Student: The target is elongation factor 1-beta from Thermoprotei.

Target sequence: MAQVLVVLKVYPKDVMENLEPLVKKIEKALPQEKYKIAKWEPLDIAFGYKALMLYVTMPEETEGGTEELEEVIRGVDEVDNVEVEYITRLAF

Starting minibinder: SEEKTFPATATVDKPGYKGVSAELTVVKYDDDNAIPFATITAIVDGEEERMTAPFSDPNYTFDDVVNREESITFDFEHRFPSGETYDITVTIN

A model of the two together, with the target as the first chain:
């Protein structure tokens, strides 16, 4: 099954020094058979506030594209907003 | 382990990028597939900037990189936040 990598920027509602707990909440909320978090990293925005960069694999033929992925992430209490930065085909 | 990280060198064919250093992380996300990530640190207008660029290279597998006996150079394009695309070269020894 062909996979794509979705790169998302997640904006927490509040300043979080450690984003790992947020990543764990997102991981639990996602349908794990469909979405896998391949990598994450903090992105410094300003004055201690950090966004979360997520690198998520999903099936290329997913109905609705990234809509479900975005909705699940946005539904996590600590998340203010999510943006899809880009999507790319995977092939190593 | 599902993930391996290697010291790397890189060039970024983007105006203003200087003093580039790099690291390659390869993440195996299932039995048949992996994703390479280039993490690049550069000086841009006198400030240190860090970026992560996922890429693809169908000539290699996770095992090819981990078990390499010679240097590997990856050449790929990356879309920067400005929307423009520039060439990046990453070498692991």
């Amino acid at each position: 099954m062909a996979q794509v990598l979705v790169v998302l920027k997640v904006y927490p509602k509040d300043v979080m020094e450690n984003l790992e707990p947020l990543v764990k909440k997102i991981e639990k909320a996602l349908p794990q058979e469909k979405y896998k978090i391949a990598k994450w990293e903090p992105l410094d925005i300003a004055f201690g506030y950090k966004a979360l960069m997520l690198y998520v694999t999903m099936p290329e033929e997913t109905e609705g594209g990234t809509e479900e992925l975005e909705e699940v992430i946005r539904g996590v209490d600590e998340v203010d907003n999510v943006e899809v930065e880009y999507i790319t085909r995977l092939a190593f | 382990s599902e993930e391996k990280t290697f010291p790397a060198t890189a060039t970024v064919d983007k105006p203003g990028y200087k003093g580039v250093s790099a690291e390659l992380t390869v993440v195996k996300y299932d039995d048949d597939n992996a994703i390479p990530f280039a993490t690049i640190t550069a000086i841009v207008d006198g400030e240190e900037e860090r970026m992560t660029a996922p890429f693809s290279d169908p000539n290699y597998t996770f095992d090819d990189v981990v078990n390499r006996e010679e240097s590997i150079t990856f050449d790929f394009e990356h879309r920067f936040p400005s929307g423009e695309t520039y060439d990046i070269t990453v070498t692991i020894n």

Tutor: Every structure and outcome here is a computed prediction, not a laboratory measurement.

Student: Does changing the binder's phenylalanine 37 to tyrosine reduce predicted binding?

Tutor: Yes, sharply. Phe37 rests against the target's Leu5, Lys39 and Tyr55, whereas the variant cannot be placed reliably. Tyrosine adds only a hydroxyl, so this largely nonpolar site may lack room or a partner for it.

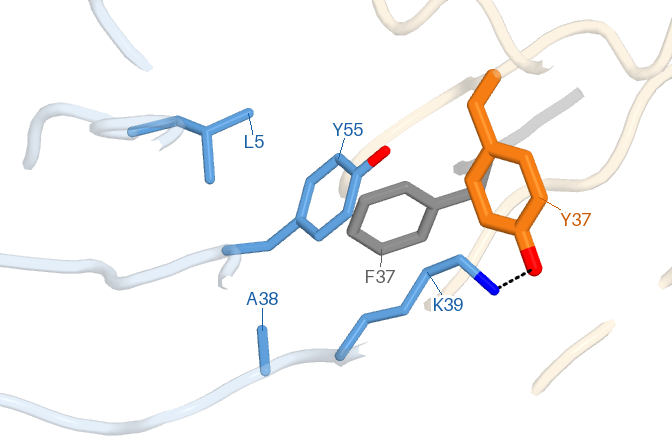
Phenylalanine 37 to tyrosine, with the old side chain gray, the new one orange, and target Leu5, Ala38, Lys39 and Tyr55 blue. Each close-up shows one of several predicted models, with close polar atoms joined by dashes; the description keeps to bonds found in a majority of the models.

Student: Does modelled binding survive threonine 61 to isoleucine intact?

Tutor: Yes, and it improves, so this variant becomes the reference, our running best. Thr61 grazes target Phe92, while Ile61 has no stable contact. The benefit may be indirect: binder Tyr29 gains a hydrogen bond to target Gln3 and packing with Lys36 and Phe92, although binder Val26, Val27 and Ala34 lose contacts.

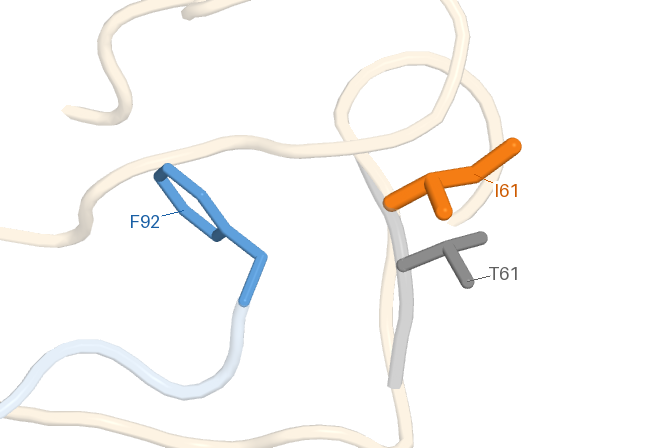
Threonine 61 to isoleucine, with target Phe92.

Student: Is tyrosine 29 to phenylalanine expected to enhance or reduce affinity?

Tutor: It is expected to reduce it greatly. The ring still meets target Thr57 and picks up Ala38, but loses Lys36, Phe92 and the hydrogen bond to Gln3. The hydroxyl probably helps hold the ring in position.

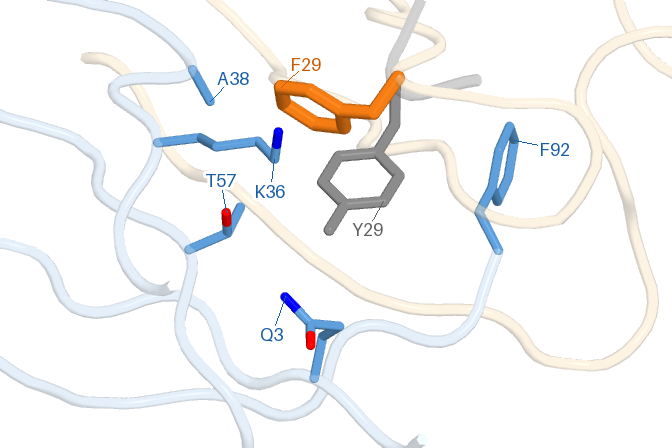
Tyrosine 29 to phenylalanine, with target Gln3, Lys36, Ala38, Thr57 and Phe92.

Student: Suppose glutamate 84 changes to threonine. What happens?

Tutor: Predicted binding decreases. Neither residue at this strand position touches the target consistently, and binder Tyr29 even gains a backbone hydrogen bond to target Lys36. The contacts don't explain the decline.

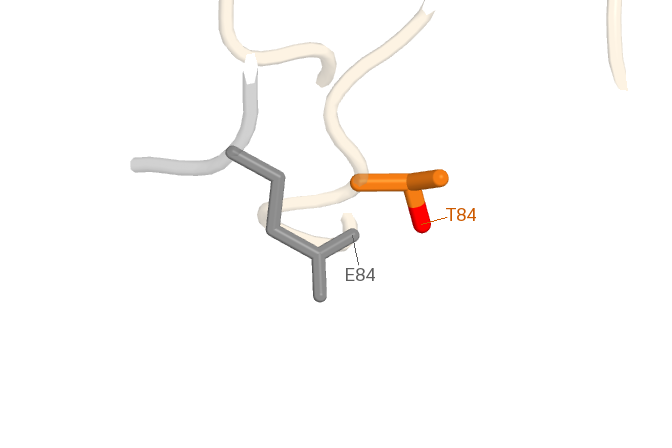
Glutamate 84 to threonine, with the old binder overlaid on the new pose and no target residue close enough to draw.

Student: Can the threonine 52 to serine variant out-bind the reference?

Tutor: No, it is predicted to fall far short. Serine keeps this strand's hydrogen bond to target Glu41 but loses the packing against Tyr55, and binder Tyr29 lets go of target Gln3 and Phe92. Threonine's methyl group seems to supply a fit that the hydroxyl alone cannot.

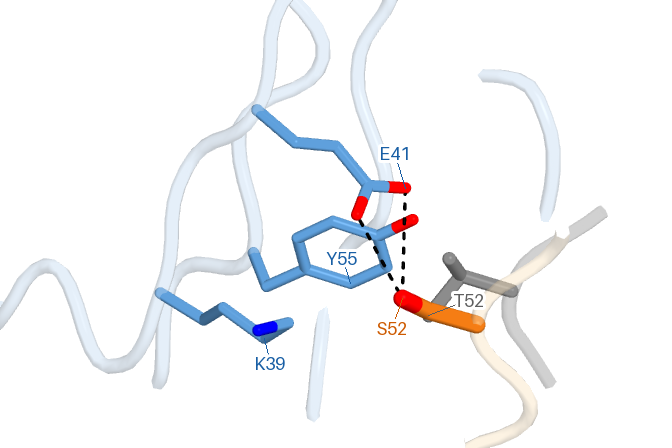
Threonine 52 to serine, with target Lys39, Glu41 and Tyr55.

Student: True or false: valine 27 to leucine would cost some predicted binding.

Tutor: True, a great deal is lost. Valine only brushes target Ala38, while leucine presses against it. However, Tyr29, on the same binder strand, loses target Gln3 and Phe92. The extra bulk may shift the binder, and new contacts from its Val26 and Ala34 don't compensate.

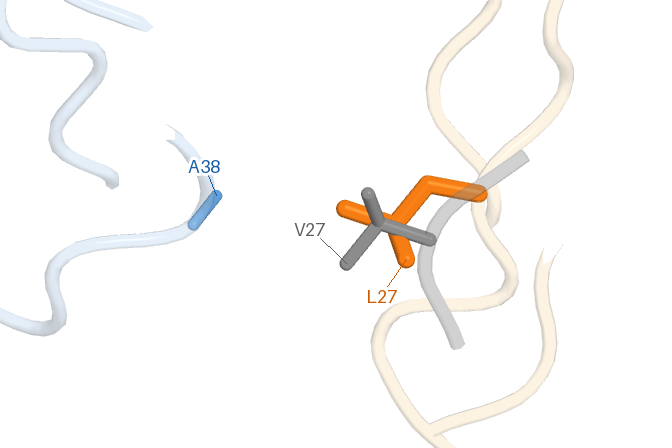
Valine 27 to leucine, with target Ala38.

Student: Does threonine 52 to valine reduce computed binding?

Tutor: Yes, severely. Valine has nearly threonine's shape and lies against target Glu41 and Tyr55, but cannot hydrogen-bond to the carboxylate. Together with serine, this suggests the position needs both hydroxyl and methyl.

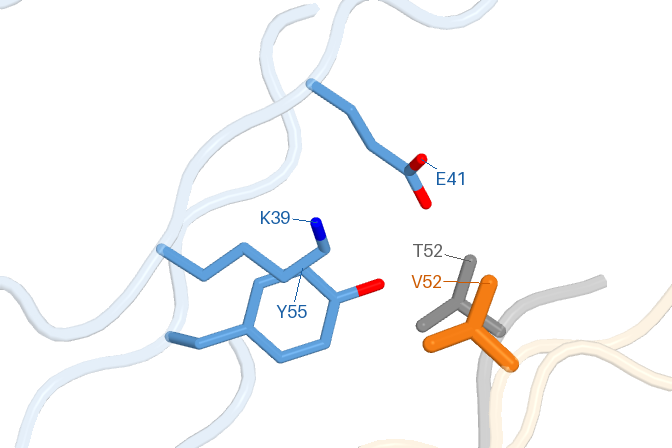
Threonine 52 to valine, with target Lys39, Glu41 and Tyr55.

Student: Does predicted binding survive isoleucine 35 to phenylalanine intact?

Tutor: No, it weakens drastically. Ile35 projects from a strand onto Leu90 and Phe92 in the target's tail, and the variant has no dependable bound arrangement. A broad, rigid ring may not fit where the branched chain does.

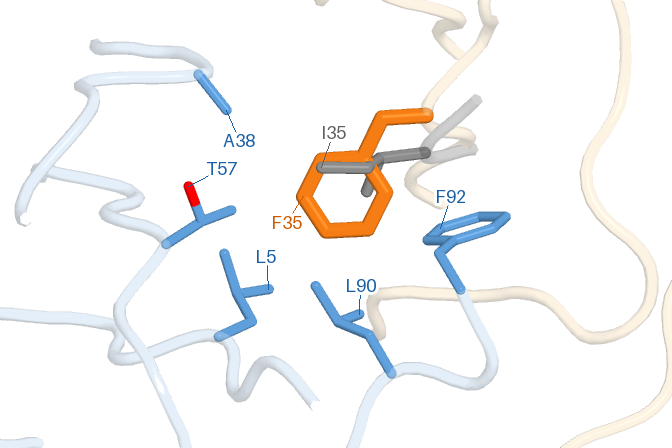
Isoleucine 35 to phenylalanine, with target Leu5, Ala38, Thr57, Leu90 and Phe92.

Student: Is asparagine 33 to valine expected to raise or lower affinity?

Tutor: It is expected to lower it. Both residues lean on target Phe92, and binder Ser56 adds packing with target Ala91. The contacts offer no clear cause, but greater hydrophobicity beside an aromatic ring evidently guarantees nothing.

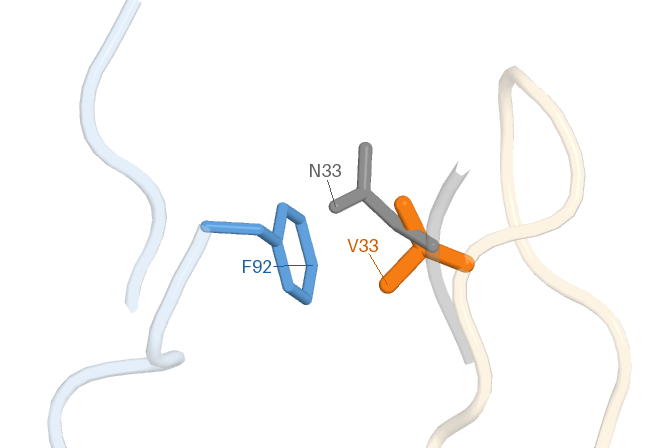
Asparagine 33 to valine, with target Phe92.

Student: What happens if I introduce proline 54 to glutamine?

Tutor: Modelled binding drops steeply. Proline nestles among target Leu5, Tyr55 and Tyr86, while glutamine keeps only Leu5. In the following binder loop, Ser56 loses its hydrogen bond to target Ala91, and Pro58 its packing there. A compact nonpolar ring probably suits this patch and steadies the loop.

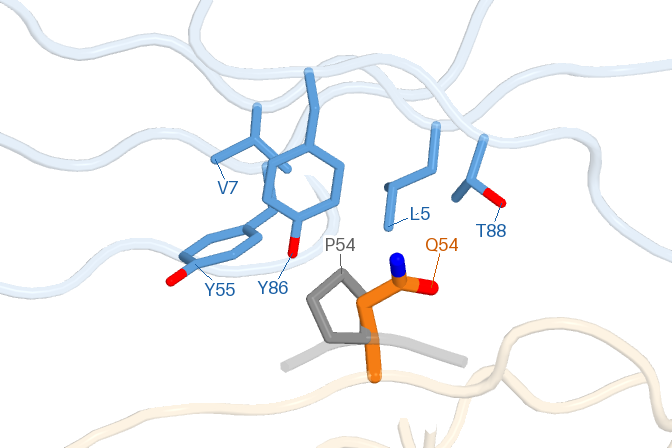
Proline 54 to glutamine, with target Leu5, Val7, Tyr55, Tyr86 and Thr88.

Student: Can the phenylalanine 37 to isoleucine variant beat the reference?

Tutor: No, its predicted binding is far weaker. Isoleucine retains target Tyr55 but misses Leu5 and Lys39, and binder Thr52 loses its hydrogen bond. A new salt bridge from binder Glu3 to target Lys39 doesn't rescue it. Phenylalanine's reach and flatness appear to matter.

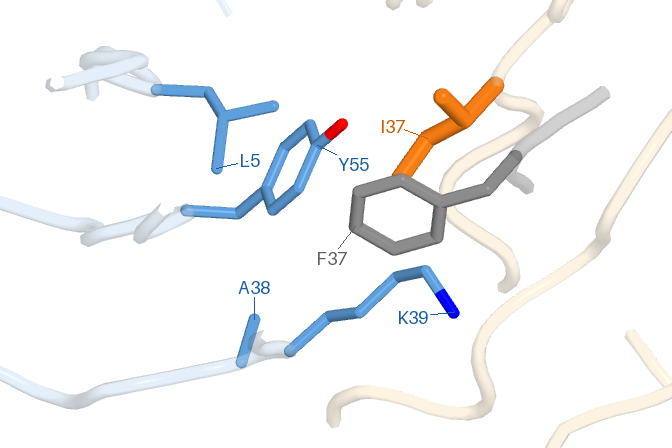
Phenylalanine 37 to isoleucine, with target Leu5, Ala38, Lys39 and Tyr55.

Student: True or false: alanine 53 to isoleucine would sacrifice some modelled binding.

Tutor: False; it stays about the same, and the reference stands. Either side chain only skims target Tyr86, though binder Pro54 gains contact with target Val7. This strand position seems to tolerate bulk without profiting from it.

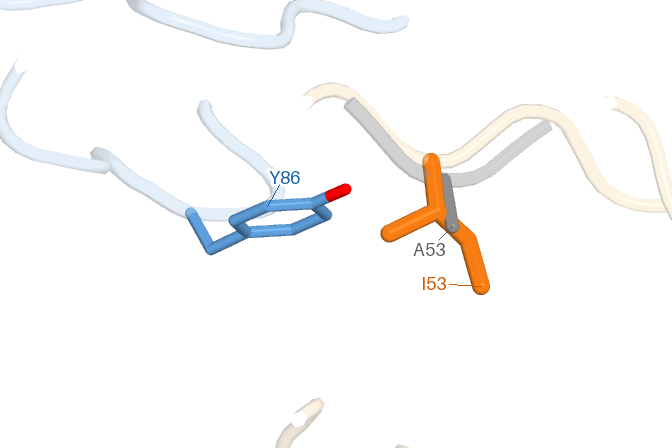
Alanine 53 to isoleucine, with target Tyr86.

Student: Does isoleucine 35 to tryptophan reduce predicted binding?

Tutor: Yes, heavily. Where isoleucine fits against target Leu90 and Phe92, tryptophan leaves the binder's placement uncertain. As with phenylalanine, an aromatic side chain is probably too bulky here.

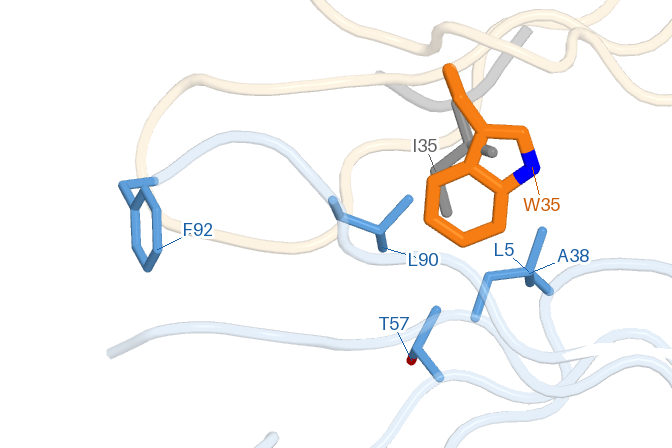
Isoleucine 35 to tryptophan, with target Leu5, Ala38, Thr57, Leu90 and Phe92.

Student: Does computed binding come through isoleucine 35 to leucine intact?

Tutor: No, it weakens, though less than with the aromatics. Leucine loses target Phe92 and only grazes Leu5, Ala38, Thr57 and Leu90, while binder Tyr29 loses target Lys36. Since these side chains are isomers, branching appears to matter as well as size.

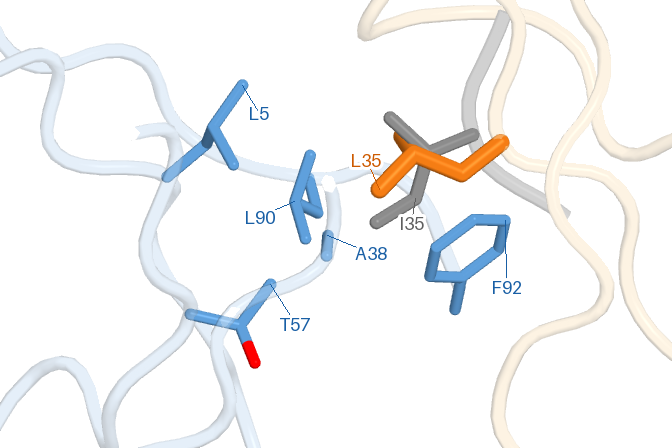
Isoleucine 35 to leucine, with target Leu5, Ala38, Thr57, Leu90 and Phe92.

Student: Should I expect tyrosine 29 to glutamate to enhance or reduce affinity?

Tutor: Expect a large reduction. Tyrosine hydrogen-bonds to target Gln3 and lies against Lys36, Thr57 and Phe92, but no convincing complex emerges with glutamate. A shorter, charged side chain presumably cannot replace that combination, even near a lysine.

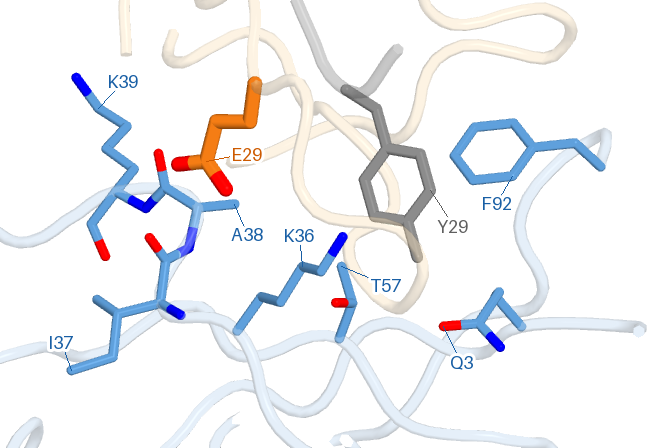
Tyrosine 29 to glutamate, overlaid on the earlier design's pose, with target residues including Gln3, Lys36, Thr57 and Phe92.

Student: Suppose phenylalanine 37 changes to leucine. What happens?

Tutor: Predicted binding falls sharply. The fit against target Leu5, Lys39 and Tyr55 gives way to an unreliable placement. With tyrosine and isoleucine also faring poorly, the site seems to prefer a plain aromatic ring.

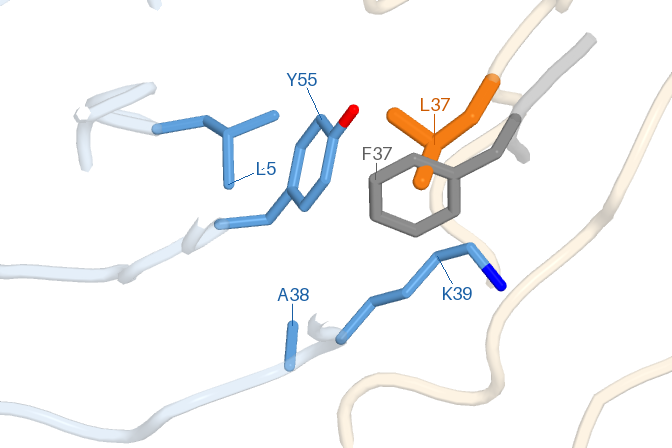
Phenylalanine 37 to leucine, with target Leu5, Ala38, Lys39 and Tyr55.

Student: Can the proline 36 to phenylalanine variant out-bind the reference?

Tutor: Yes, it is predicted to, and it becomes the reference, keeping Ile61. Neither residue has a lasting target contact, and binder Pro54 loses target Tyr55, so contacts don't explain the gain. Proline lacks a backbone amide hydrogen, and replacing it may stabilize the binder strand carrying Ile35 and Phe37.

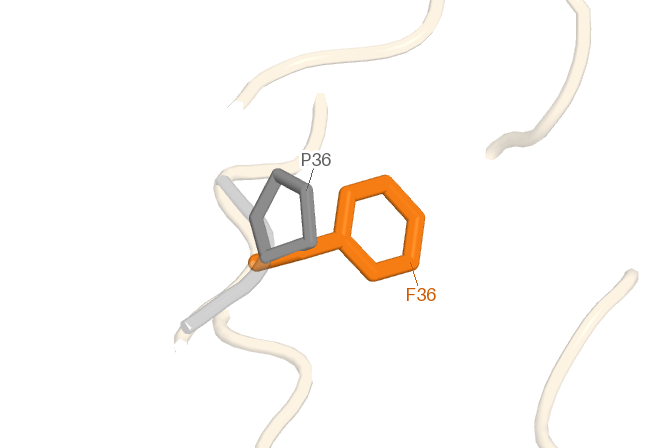
Proline 36 to phenylalanine, with no target residue close enough to draw.

Student: True or false: histidine 78 to leucine would cost some predicted binding.

Tutor: True, and the loss is large. Histidine scarcely reaches target Tyr86, whereas leucine sits against it, and binder Ile35 gains target Leu5. Those added contacts leave the loss unexplained; histidine may instead support the binder's own fold from its strand.

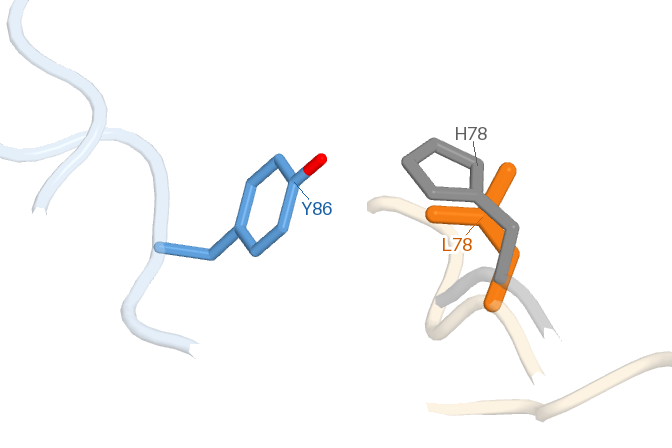
Histidine 78 to leucine, with target Tyr86.

Student: With Phe36 in the binder, does tyrosine 29 to glutamate reduce modelled binding?

Tutor: Yes, it does. The binder can be placed this time, but glutamate keeps only target Phe92, giving up Lys36, Thr57 and the hydrogen bond to Gln3. Again, both ring and hydroxyl seem useful.

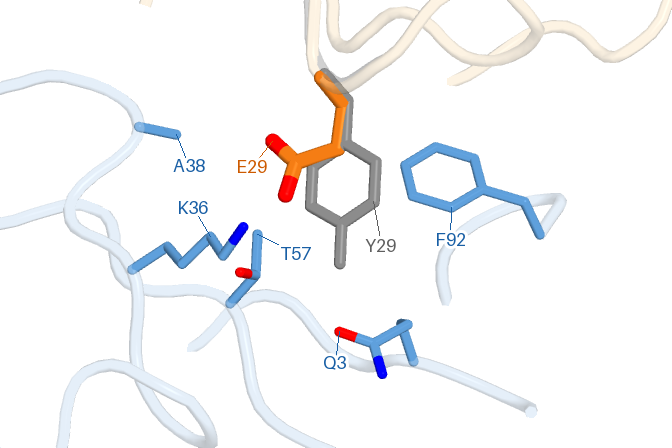
Tyrosine 29 to glutamate, with target Gln3, Lys36, Ala38, Thr57 and Phe92.

Student: Which design is best overall?

Tutor: The one combining threonine 61 to isoleucine with proline 36 to phenylalanine, predicted to bind far better than the start.

Its sequence: SEEKTFPATATVDKPGYKGVSAELTVVKYDDDNAIFFATITAIVDGEEERMTAPFSDPNYIFDDVVNREESITFDFEHRFPSGETYDITVTIN

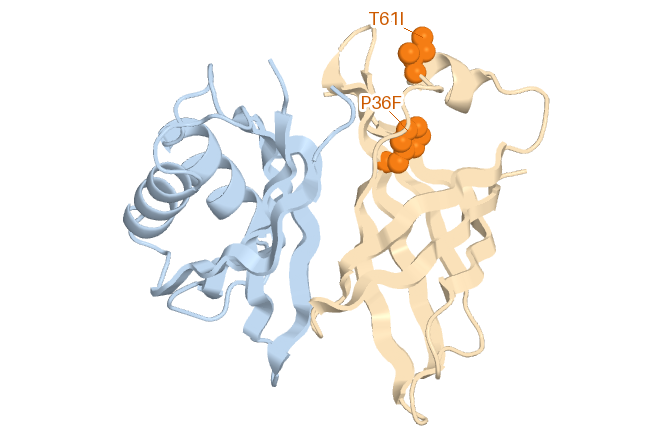
The final complex, target pale blue and binder pale orange, with the substituted Phe36 and Ile61 side chains as orange spheres.

Student: What does this target want from a binder?

Tutor: The predictions favor closely fitted side chains across its strands and tail. On the strands, binder Phe37 lays a plain aromatic ring against target Leu5, Ala38, Lys39 and Tyr55. Binder Thr52 offers a hydroxyl to target Glu41 and packing to Tyr55, while the binder's compact Pro54 meets target Leu5 and Tyr86. Binder Tyr29 combines ring packing with a hydrogen bond to target Gln3.

At the tail, the binder's branched Ile35 fits target Leu90 and Phe92, with binder Asn33 also touching the latter. Binder Ser56 hydrogen-bonds to target Ala91's backbone, and binder Pro58 packs alongside, though neither is tested by substitution.

The predictions also favor binder Ile61 and Phe36, probably for indirect reasons, and keeping His78 and Glu84. They disfavor extra bulk at binder positions 27 and 35, removing the hydroxyl at 29 or 52, and even conservative swaps at 35, 37 and 52. More contact alone does not make a better design.